# Redesigning a minibinder against a VapC toxin

The target is a VapC family toxin from a type II toxin-antitoxin system.

Target sequence: MLDASAVIAWLKDEPGAALVDLALEGVGRAVISTVNLAEVMSFAAQAGQQTEEIMGLLRETGLAFLPLSTTQARRIGDLRPLTASAGLSLGDRACLALGQELGAQVLTTDRVWADLELSGLMVKLLR

Starting binder: SGSERERAKQREIERLKARIAELSRQLMQLLEDKASAVPGAGEKYEAVLAEYRVVKRQLKAVRAQ

This is the structural model for those sequences.
């Protein structure tokens, strides 16, 4: 699955975009939490893009948008004491909660995530 | 042989993935061009999007072989 930083790197053709291309066209279906999608939409709007057009392009890639569930909301809460020293945002914890729920590999540009020792979580750095 | 057929299939998959990545970059640039009112960007976007959809269908078909 992808966090907001991964999708933004892909949109801007920044370092790591090629690994995101591989994930989008890989054997499993790539996913993003709608919390992180909201962060991507906020970035696109700030850059002067039409968010509906950016969302349309992301849909054409086959990226699945998964709504935040109440079970994920509880996991986000449980993650706070485990990630407090790392300074992870609510959106970061939403991404990790979804990754734990699915047993999915999480792609991110954030090195801090790679140092976390969280149950059922696999992190791949894009850089 | 079966090994050669499987290697040829994998080469085709990688070719199609590379083309998809290239078309994706064009689509992203064309959305930026549309936002900047570049003449013809909308029409080019639709044309490149049509090719993108074709190539993704081809990749799906190759994988199903």
């Amino acid at each position: 699955m992808l966090d907001a930083s991964a999708v933004i790197a892909w949109l801007k053709d920044e370092p790591g975009a090629a690994l995101v291309d591989l994930a989008l066209e890989g054997v499993g279906r790539a996913v993003i939490s709608t919390v992180n999608l909201a962060e991507v939409m906020s970035f696109a709007a700030q850059a002067g893009q039409q968010t509906e057009e950016i969302m349309g392009l992301l849909r054409e890639t086959g990226l699945a948008f998964l709504p935040l569930s109440t079970t994920q909301a509880r996991r986000i809460g449980d993650l706070r004491p485990l990630t407090a020293s790392a300074g992870l945002s609510l959106g970061d914890r939403a991404c990790l909660a979804l990754g734990q729920e699915l047993g999915a590999q999480v792609l991110t540009t954030d090195r801090v995530w790679a140092d976390l020792e969280l149950s059922g979580l696999m992190v791949k750095l894009l850089r | 042989s079966g090994s050669e057929r499987e290697r040829a299939k994998q080469r085709e998959i990688e070719r199609l993935k590379a083309r998809i990545a290239e078309l994706s970059r064009q689509l992203m640039q064309l959305l930026e061009d549309k936002a900047s009112a570049v003449p013809g960007a909308g029409e080019k976007y639709e044309a490149v999007l049509a090719e993108y959809r074709v190539v993704k269908r081809q990749l799906k078909a190759v994988r199903a072989q």

Every structure and outcome here was predicted by a model rather than measured, so real binding may differ.

## Contacts along both helices

The first variant put proline in place of the binder's Ala21 and glutamine in place of Lys34, and was computed to be strongly unfavorable. Ala21 had rested against the target's Asp21, and Lys34 had formed a salt bridge with its Glu53. The variant could not be placed reliably on the target. Proline disrupts helices and glutamine lacks lysine's charge, so either swap could have been responsible.

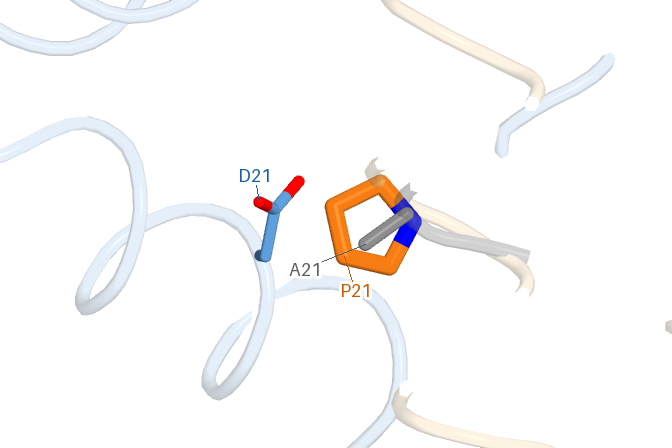
Proline in place of Ala21, overlaid on the earlier pose near the target's Asp21, with the old side chain gray, the new one orange and target residues blue. Dashes in these pictures mark polar contacts in a single prediction; a bond that most other predictions lack is treated as absent in the text.

Phenylalanine in place of Tyr52, on the binder's second helix, was also computed to be strongly unfavorable. The tyrosine had lain against the target's Glu60, and without its hydroxyl the binder's position became uncertain. The contacts did not explain so large an effect.

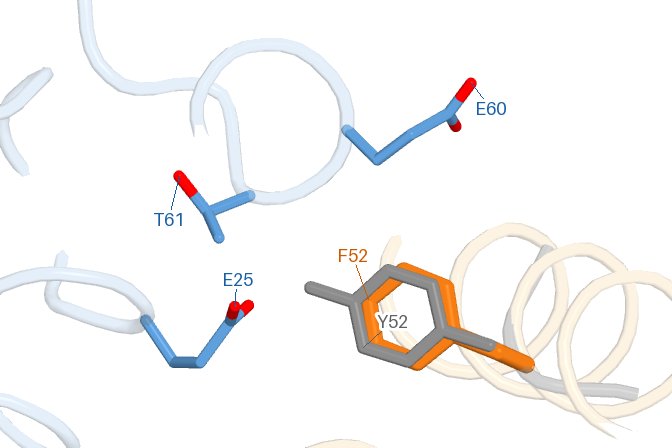
Phenylalanine in place of Tyr52, overlaid on the earlier pose near the target's Glu25, Glu60 and Thr61.

Methionine in place of Leu31, with glutamine again in place of Lys34, was computed to be highly unfavorable. Leu31 had nestled against the target's Glu53 and Leu57. This variant traded it for a more flexible side chain and removed the nearby charge. No dependable binding mode emerged, and the two effects could not be separated. The starting design remained the incumbent.

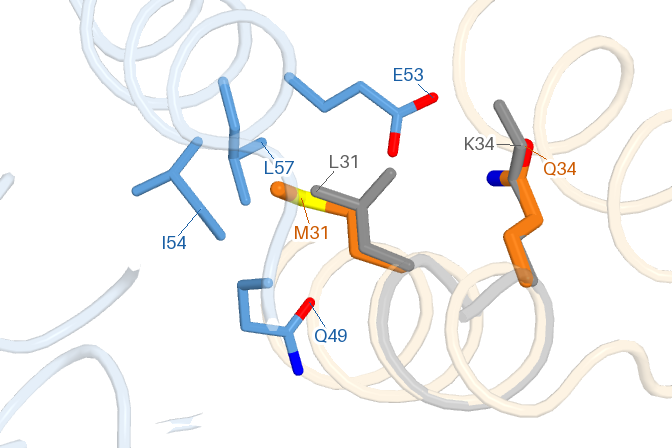
Methionine in place of Leu31 and glutamine in place of Lys34, overlaid on the earlier pose near the target's Glu53, Ile54 and Leu57.

## The first helix, from the target's Glu25 to Leu57

Leucine in place of the binder's Lys17 was computed to be strongly favorable, and this variant became the incumbent. Both side chains leaned on the target's Glu25, but the lysine had made no salt bridge there. Leucine may have covered the glutamate's carbon stem more effectively or steadied the first helix, though the unchanged contact left the reason open.

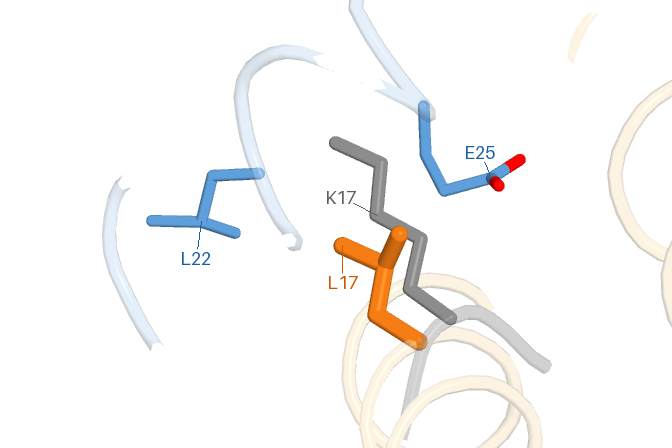
Leucine in place of Lys17, beside the target's Leu22 and Glu25.

Next came lysine in place of Met28 and arginine in place of Glu32, a pair computed to be favorable. Met28 had sat against the target's Trp10 and Leu11, while Glu32 only grazed its Gln49. Lys28 kept the methionine's contacts and added a hydrogen bond to the Trp10 backbone and a salt bridge to the target's Asp13. Arg32 also paired with Asp13 and hydrogen-bonded to the Leu11 backbone. Elsewhere, the binder's Ala35 and Lys56 settled against the target's Gln49 and Glu25, respectively.

Positive side chains plausibly suited this patch of acid and backbone oxygens, although neither swap could be credited alone. Both joined Leu17 in the new incumbent.

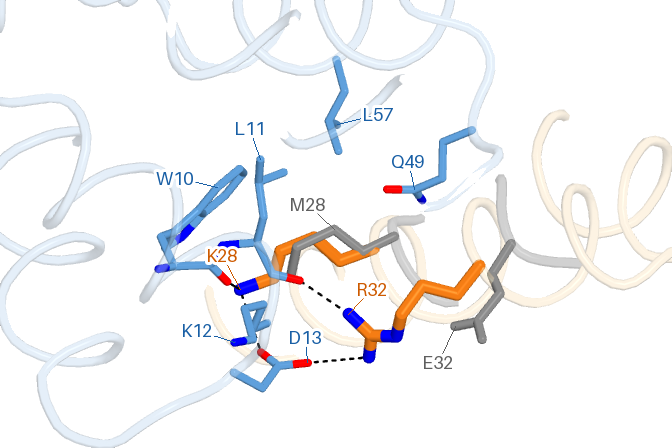
Lysine in place of Met28 and arginine in place of Glu32, near the target's Trp10, Leu11, Asp13 and Gln49.

With valine in place of the binder's Leu31, the outcome was computed to be unfavorable. In the incumbent, leucine spanned the target's Glu53, Ile54 and Leu57, whereas valine reached only Ile54. The shorter side chain probably left this largely hydrophobic site underfilled, and Leu31 stayed.

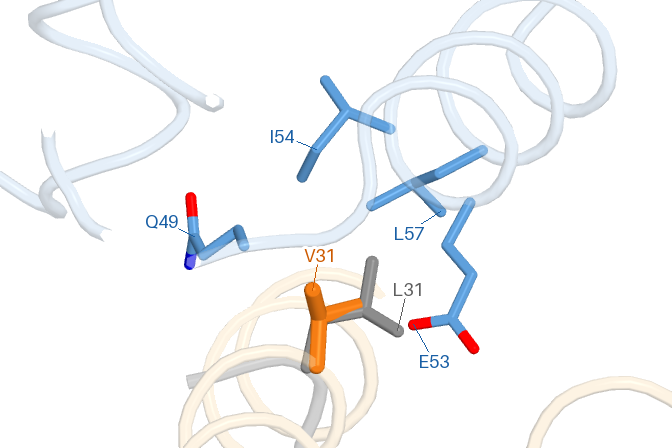
Valine in place of Leu31, facing the target's Glu53, Ile54 and Leu57.

## The second helix near the target's Glu25 and Glu60

A variant with lysine in place of Tyr52 and glutamine in place of Lys56 was computed to be unfavorable. The binder lost its ring against the target's Glu60, and Lys52 only brushed the target's Glu25 and Thr61. Lys56 had lain along Glu25, formed a salt bridge with it and hydrogen-bonded to the Thr61 backbone; Gln56 offered just a hydrogen bond to Glu25. Either loss could have mattered, and neither swap was kept.

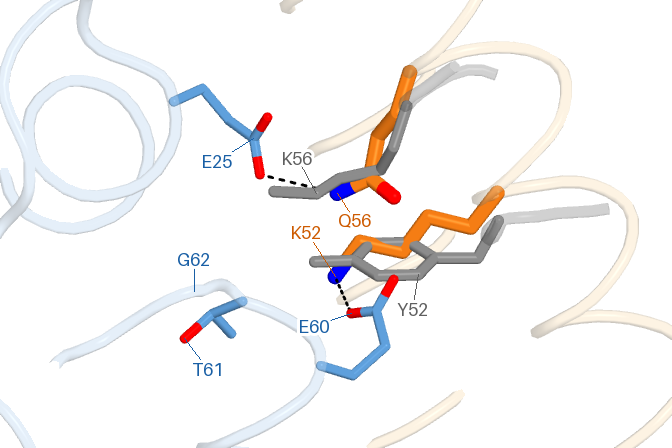
Lysine in place of Tyr52 and glutamine in place of Lys56, near the target's Glu25, Glu60 and Thr61.

## Around the binder's Leu31

Phenylalanine in place of Leu31 was computed to be strongly unfavorable. The ring met the same target residues as leucine, but its neighbors shifted. The binder's Leu27 left the target's Leu57, and the salt bridges from Arg32 to Asp13 and from Lys34 to Glu53 disappeared. The binder's Ser24 and Tyr52 gained contacts with the target's Asp21 and Thr61, apparently without compensating. The bulky ring may have pushed the helix out of position.

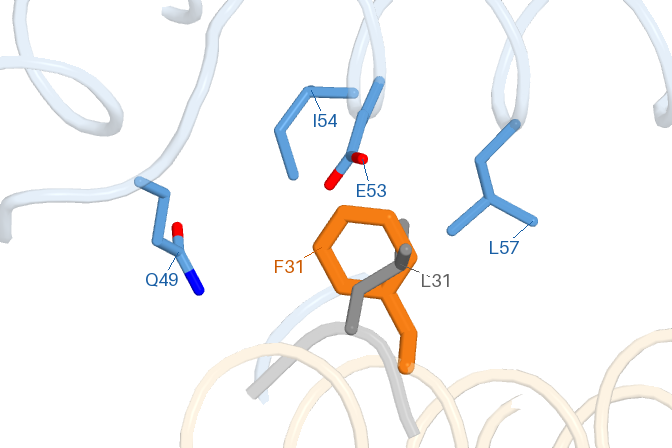
Phenylalanine in place of Leu31, facing the target's Glu53, Ile54 and Leu57.

Arginine in place of Ile20, combined with lysine in place of Leu31, was likewise computed to be highly unfavorable. Arg20 retained isoleucine's contact with the target's Glu25 and added a salt bridge. Lys31 paired with the target's Glu53 but abandoned Ile54 and Leu57. The binder's Ala35 left Gln49, while Lys56 lay less closely along Glu25 and gained a hydrogen bond to the target's Glu60 backbone. The new salt bridges perhaps could not repay the lost hydrophobic contact, though neither swap was tested alone. The incumbent stood.

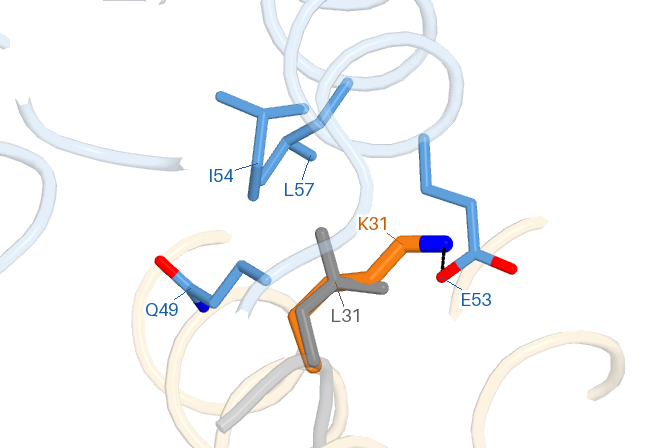
Lysine in place of Leu31, facing the target's Glu53, Ile54 and Leu57.

## The binder's periphery and second helix

Putting glutamate in place of both Ser36 and Gln58 was computed to be roughly neutral. Neither binder position touched the target consistently before or after, so the added charges probably faced solvent. They were not carried forward.

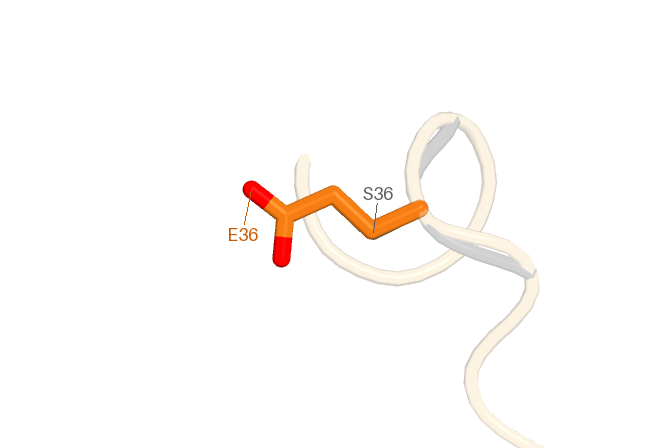
Glutamate in place of Ser36, with no target residue close enough to be drawn.

Lysine in place of Arg63, near the binder's C-terminus, was computed to make little difference. Both side chains donated a hydrogen bond to the backbone of the target's Glu25, suggesting that either long, basic residue could serve. The incumbent kept arginine.

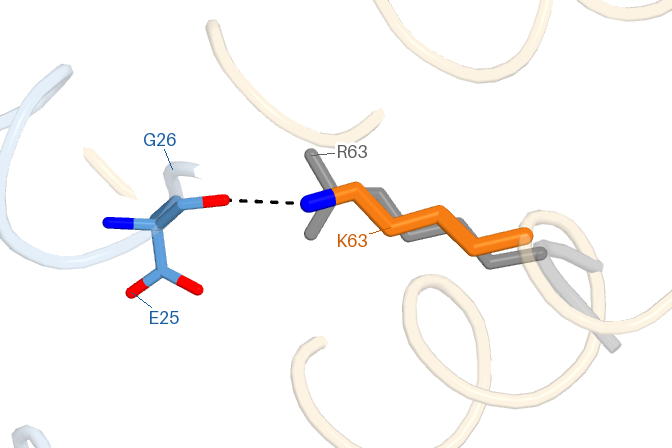
Lysine in place of Arg63, near the target's Glu25 and Gly26.

Phenylalanine in place of Tyr52, now tried on the incumbent, was computed to be about neutral and was not adopted. The ring still lay against the target's Glu60, although the binder's Lys56 fitted less closely against Glu25. The hydroxyl therefore seemed dispensable here. The same swap had been very costly in the starting design, which may have had a more fragile predicted interface.

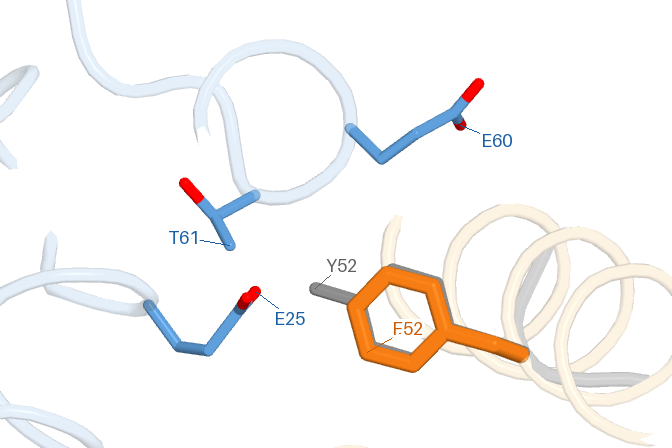
Phenylalanine in place of Tyr52, near the target's Glu25, Glu60 and Thr61.

## Near the target's Asp13, and the binder's surface

Isoleucine in place of the binder's Lys28 was computed to be essentially neutral. It preserved contact with the target's Trp10 and Leu11 but could form neither the backbone hydrogen bond nor the salt bridge to Asp13. The binder's Arg32 also lost its bridge to Asp13, Arg25 came to rest against that aspartate, and Lys56 eased away from Glu25. Covering Trp10 and Leu11 may have mattered more than pairing charges. Lys28 stayed.

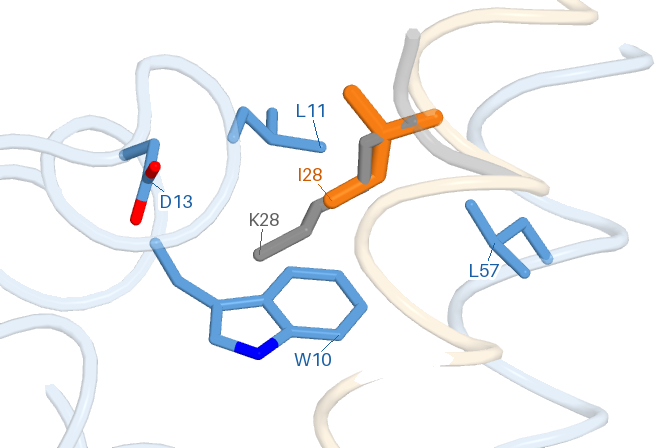
Isoleucine in place of Lys28, beside the target's Trp10, Leu11 and Asp13.

Glutamate in place of the binder's Ala18 was computed to have little effect. Although next to Leu17 in sequence, this position made no lasting contact with the target in either form, and the alanine was retained.

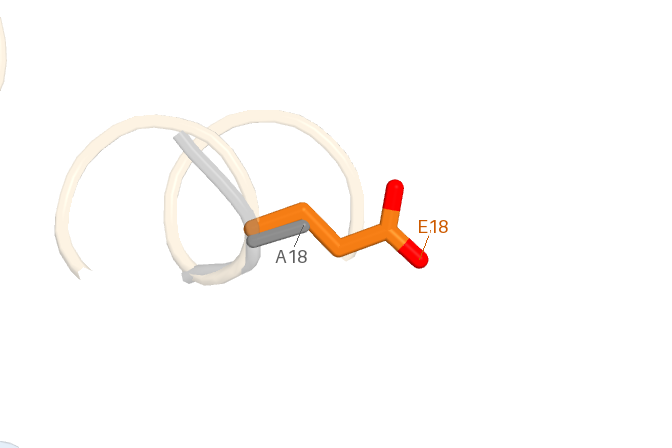
Glutamate in place of Ala18, with no target residue near enough to be shown.

## Beside the target's Glu60

With isoleucine in place of the binder's Leu49, the result was computed to be about even. Both isomers rested on the target's Glu60, and the binder's Arg53 added close contact to its salt bridge with that glutamate. The site seemed tolerant of either shape, and the incumbent was unchanged.

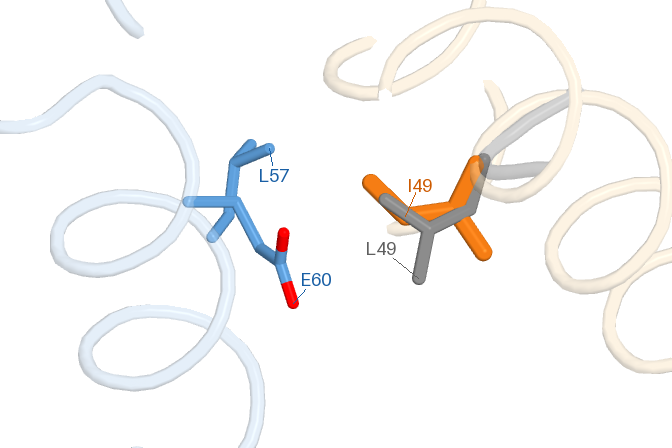
Isoleucine in place of Leu49, near the target's Leu57 and Glu60.

Lysine in place of Tyr52, this time alone, was computed to be unfavorable. Despite its positive charge, it did not pair with the target's Glu60 and only skimmed Thr61. The binder's Lys56 gained a hydrogen bond to the Glu60 backbone, but that apparently did not replace the ring's broad contact. This swap, which was dropped, could also have accounted for the earlier setback alongside Gln56.

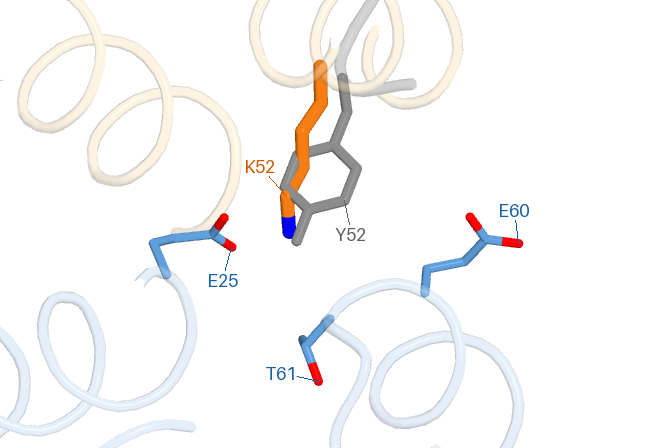
Lysine in place of Tyr52, near the target's Glu25, Glu60 and Thr61.

## Beside the target's Trp10 and Leu11

Arginine in place of the binder's Lys28 was computed to be roughly neutral. It reproduced lysine's contacts with the target's Trp10, Leu11 and Asp13 and added a salt bridge to the target's Asp21. Meanwhile the binder's Arg32 lost its bridge to Asp13, and Arg25 moved against that residue. The gains and losses may have cancelled, and the swap was not kept.

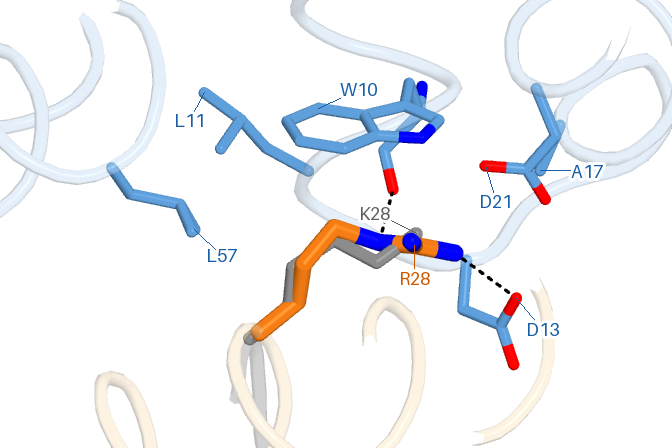
Arginine in place of Lys28, near the target's Trp10, Leu11, Asp13 and Asp21.

## What the predictions favored

The best design carried leucine in place of Lys17, lysine in place of Met28 and arginine in place of Glu32. It was computed to be much more favorable than the start, with a confidently modelled interface.

Final binder: SGSERERAKQREIERLLARIAELSRQLKQLLRDKASAVPGAGEKYEAVLAEYRVVKRQLKAVRAQ

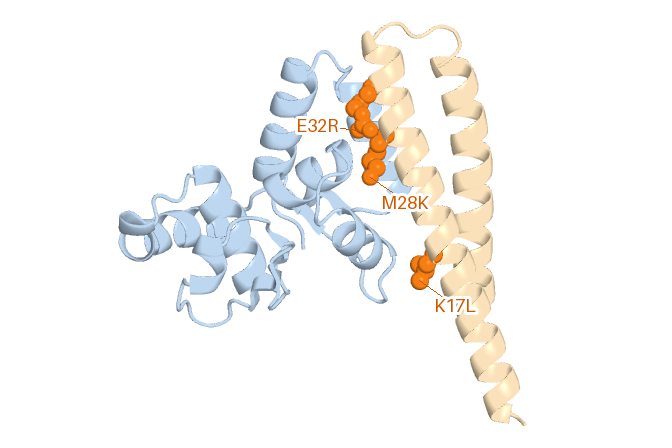
The final complex, with the target pale blue, the binder pale orange and the side chains that differ from the start as orange spheres.

On the binder's first helix, the predictions favored leucine over lysine at position 17, beside the target's Glu25. They favored leucine at 31, across the target's Glu53, Ile54 and Leu57, over both a smaller and a larger hydrophobic residue. Position 28 accepted lysine, arginine or isoleucine, all covering the target's Trp10 and Leu11, with Arg32 nearby to meet the Leu11 backbone.

On the second helix, they favored an aromatic ring at 52 against the target's Glu60, with tyrosine the safer choice, and either leucine or isoleucine at 49. Basic residues met the target's glutamates: Lys34 at Glu53, Arg53 at Glu60, Lys56 at Glu25, and arginine or lysine at 63 on the Glu25 backbone. Their individual worth was not established. Binder positions 18, 36 and 58 tolerated glutamate without benefit.

The predictions argued against resizing Leu31 or putting lysine at 52 and, less certainly because these swaps came paired, against proline at 21, lysine at 31 or removing the charge at 34. Even near this target's acidic residues, they favored well-fitted nonpolar contact over simply adding salt bridges.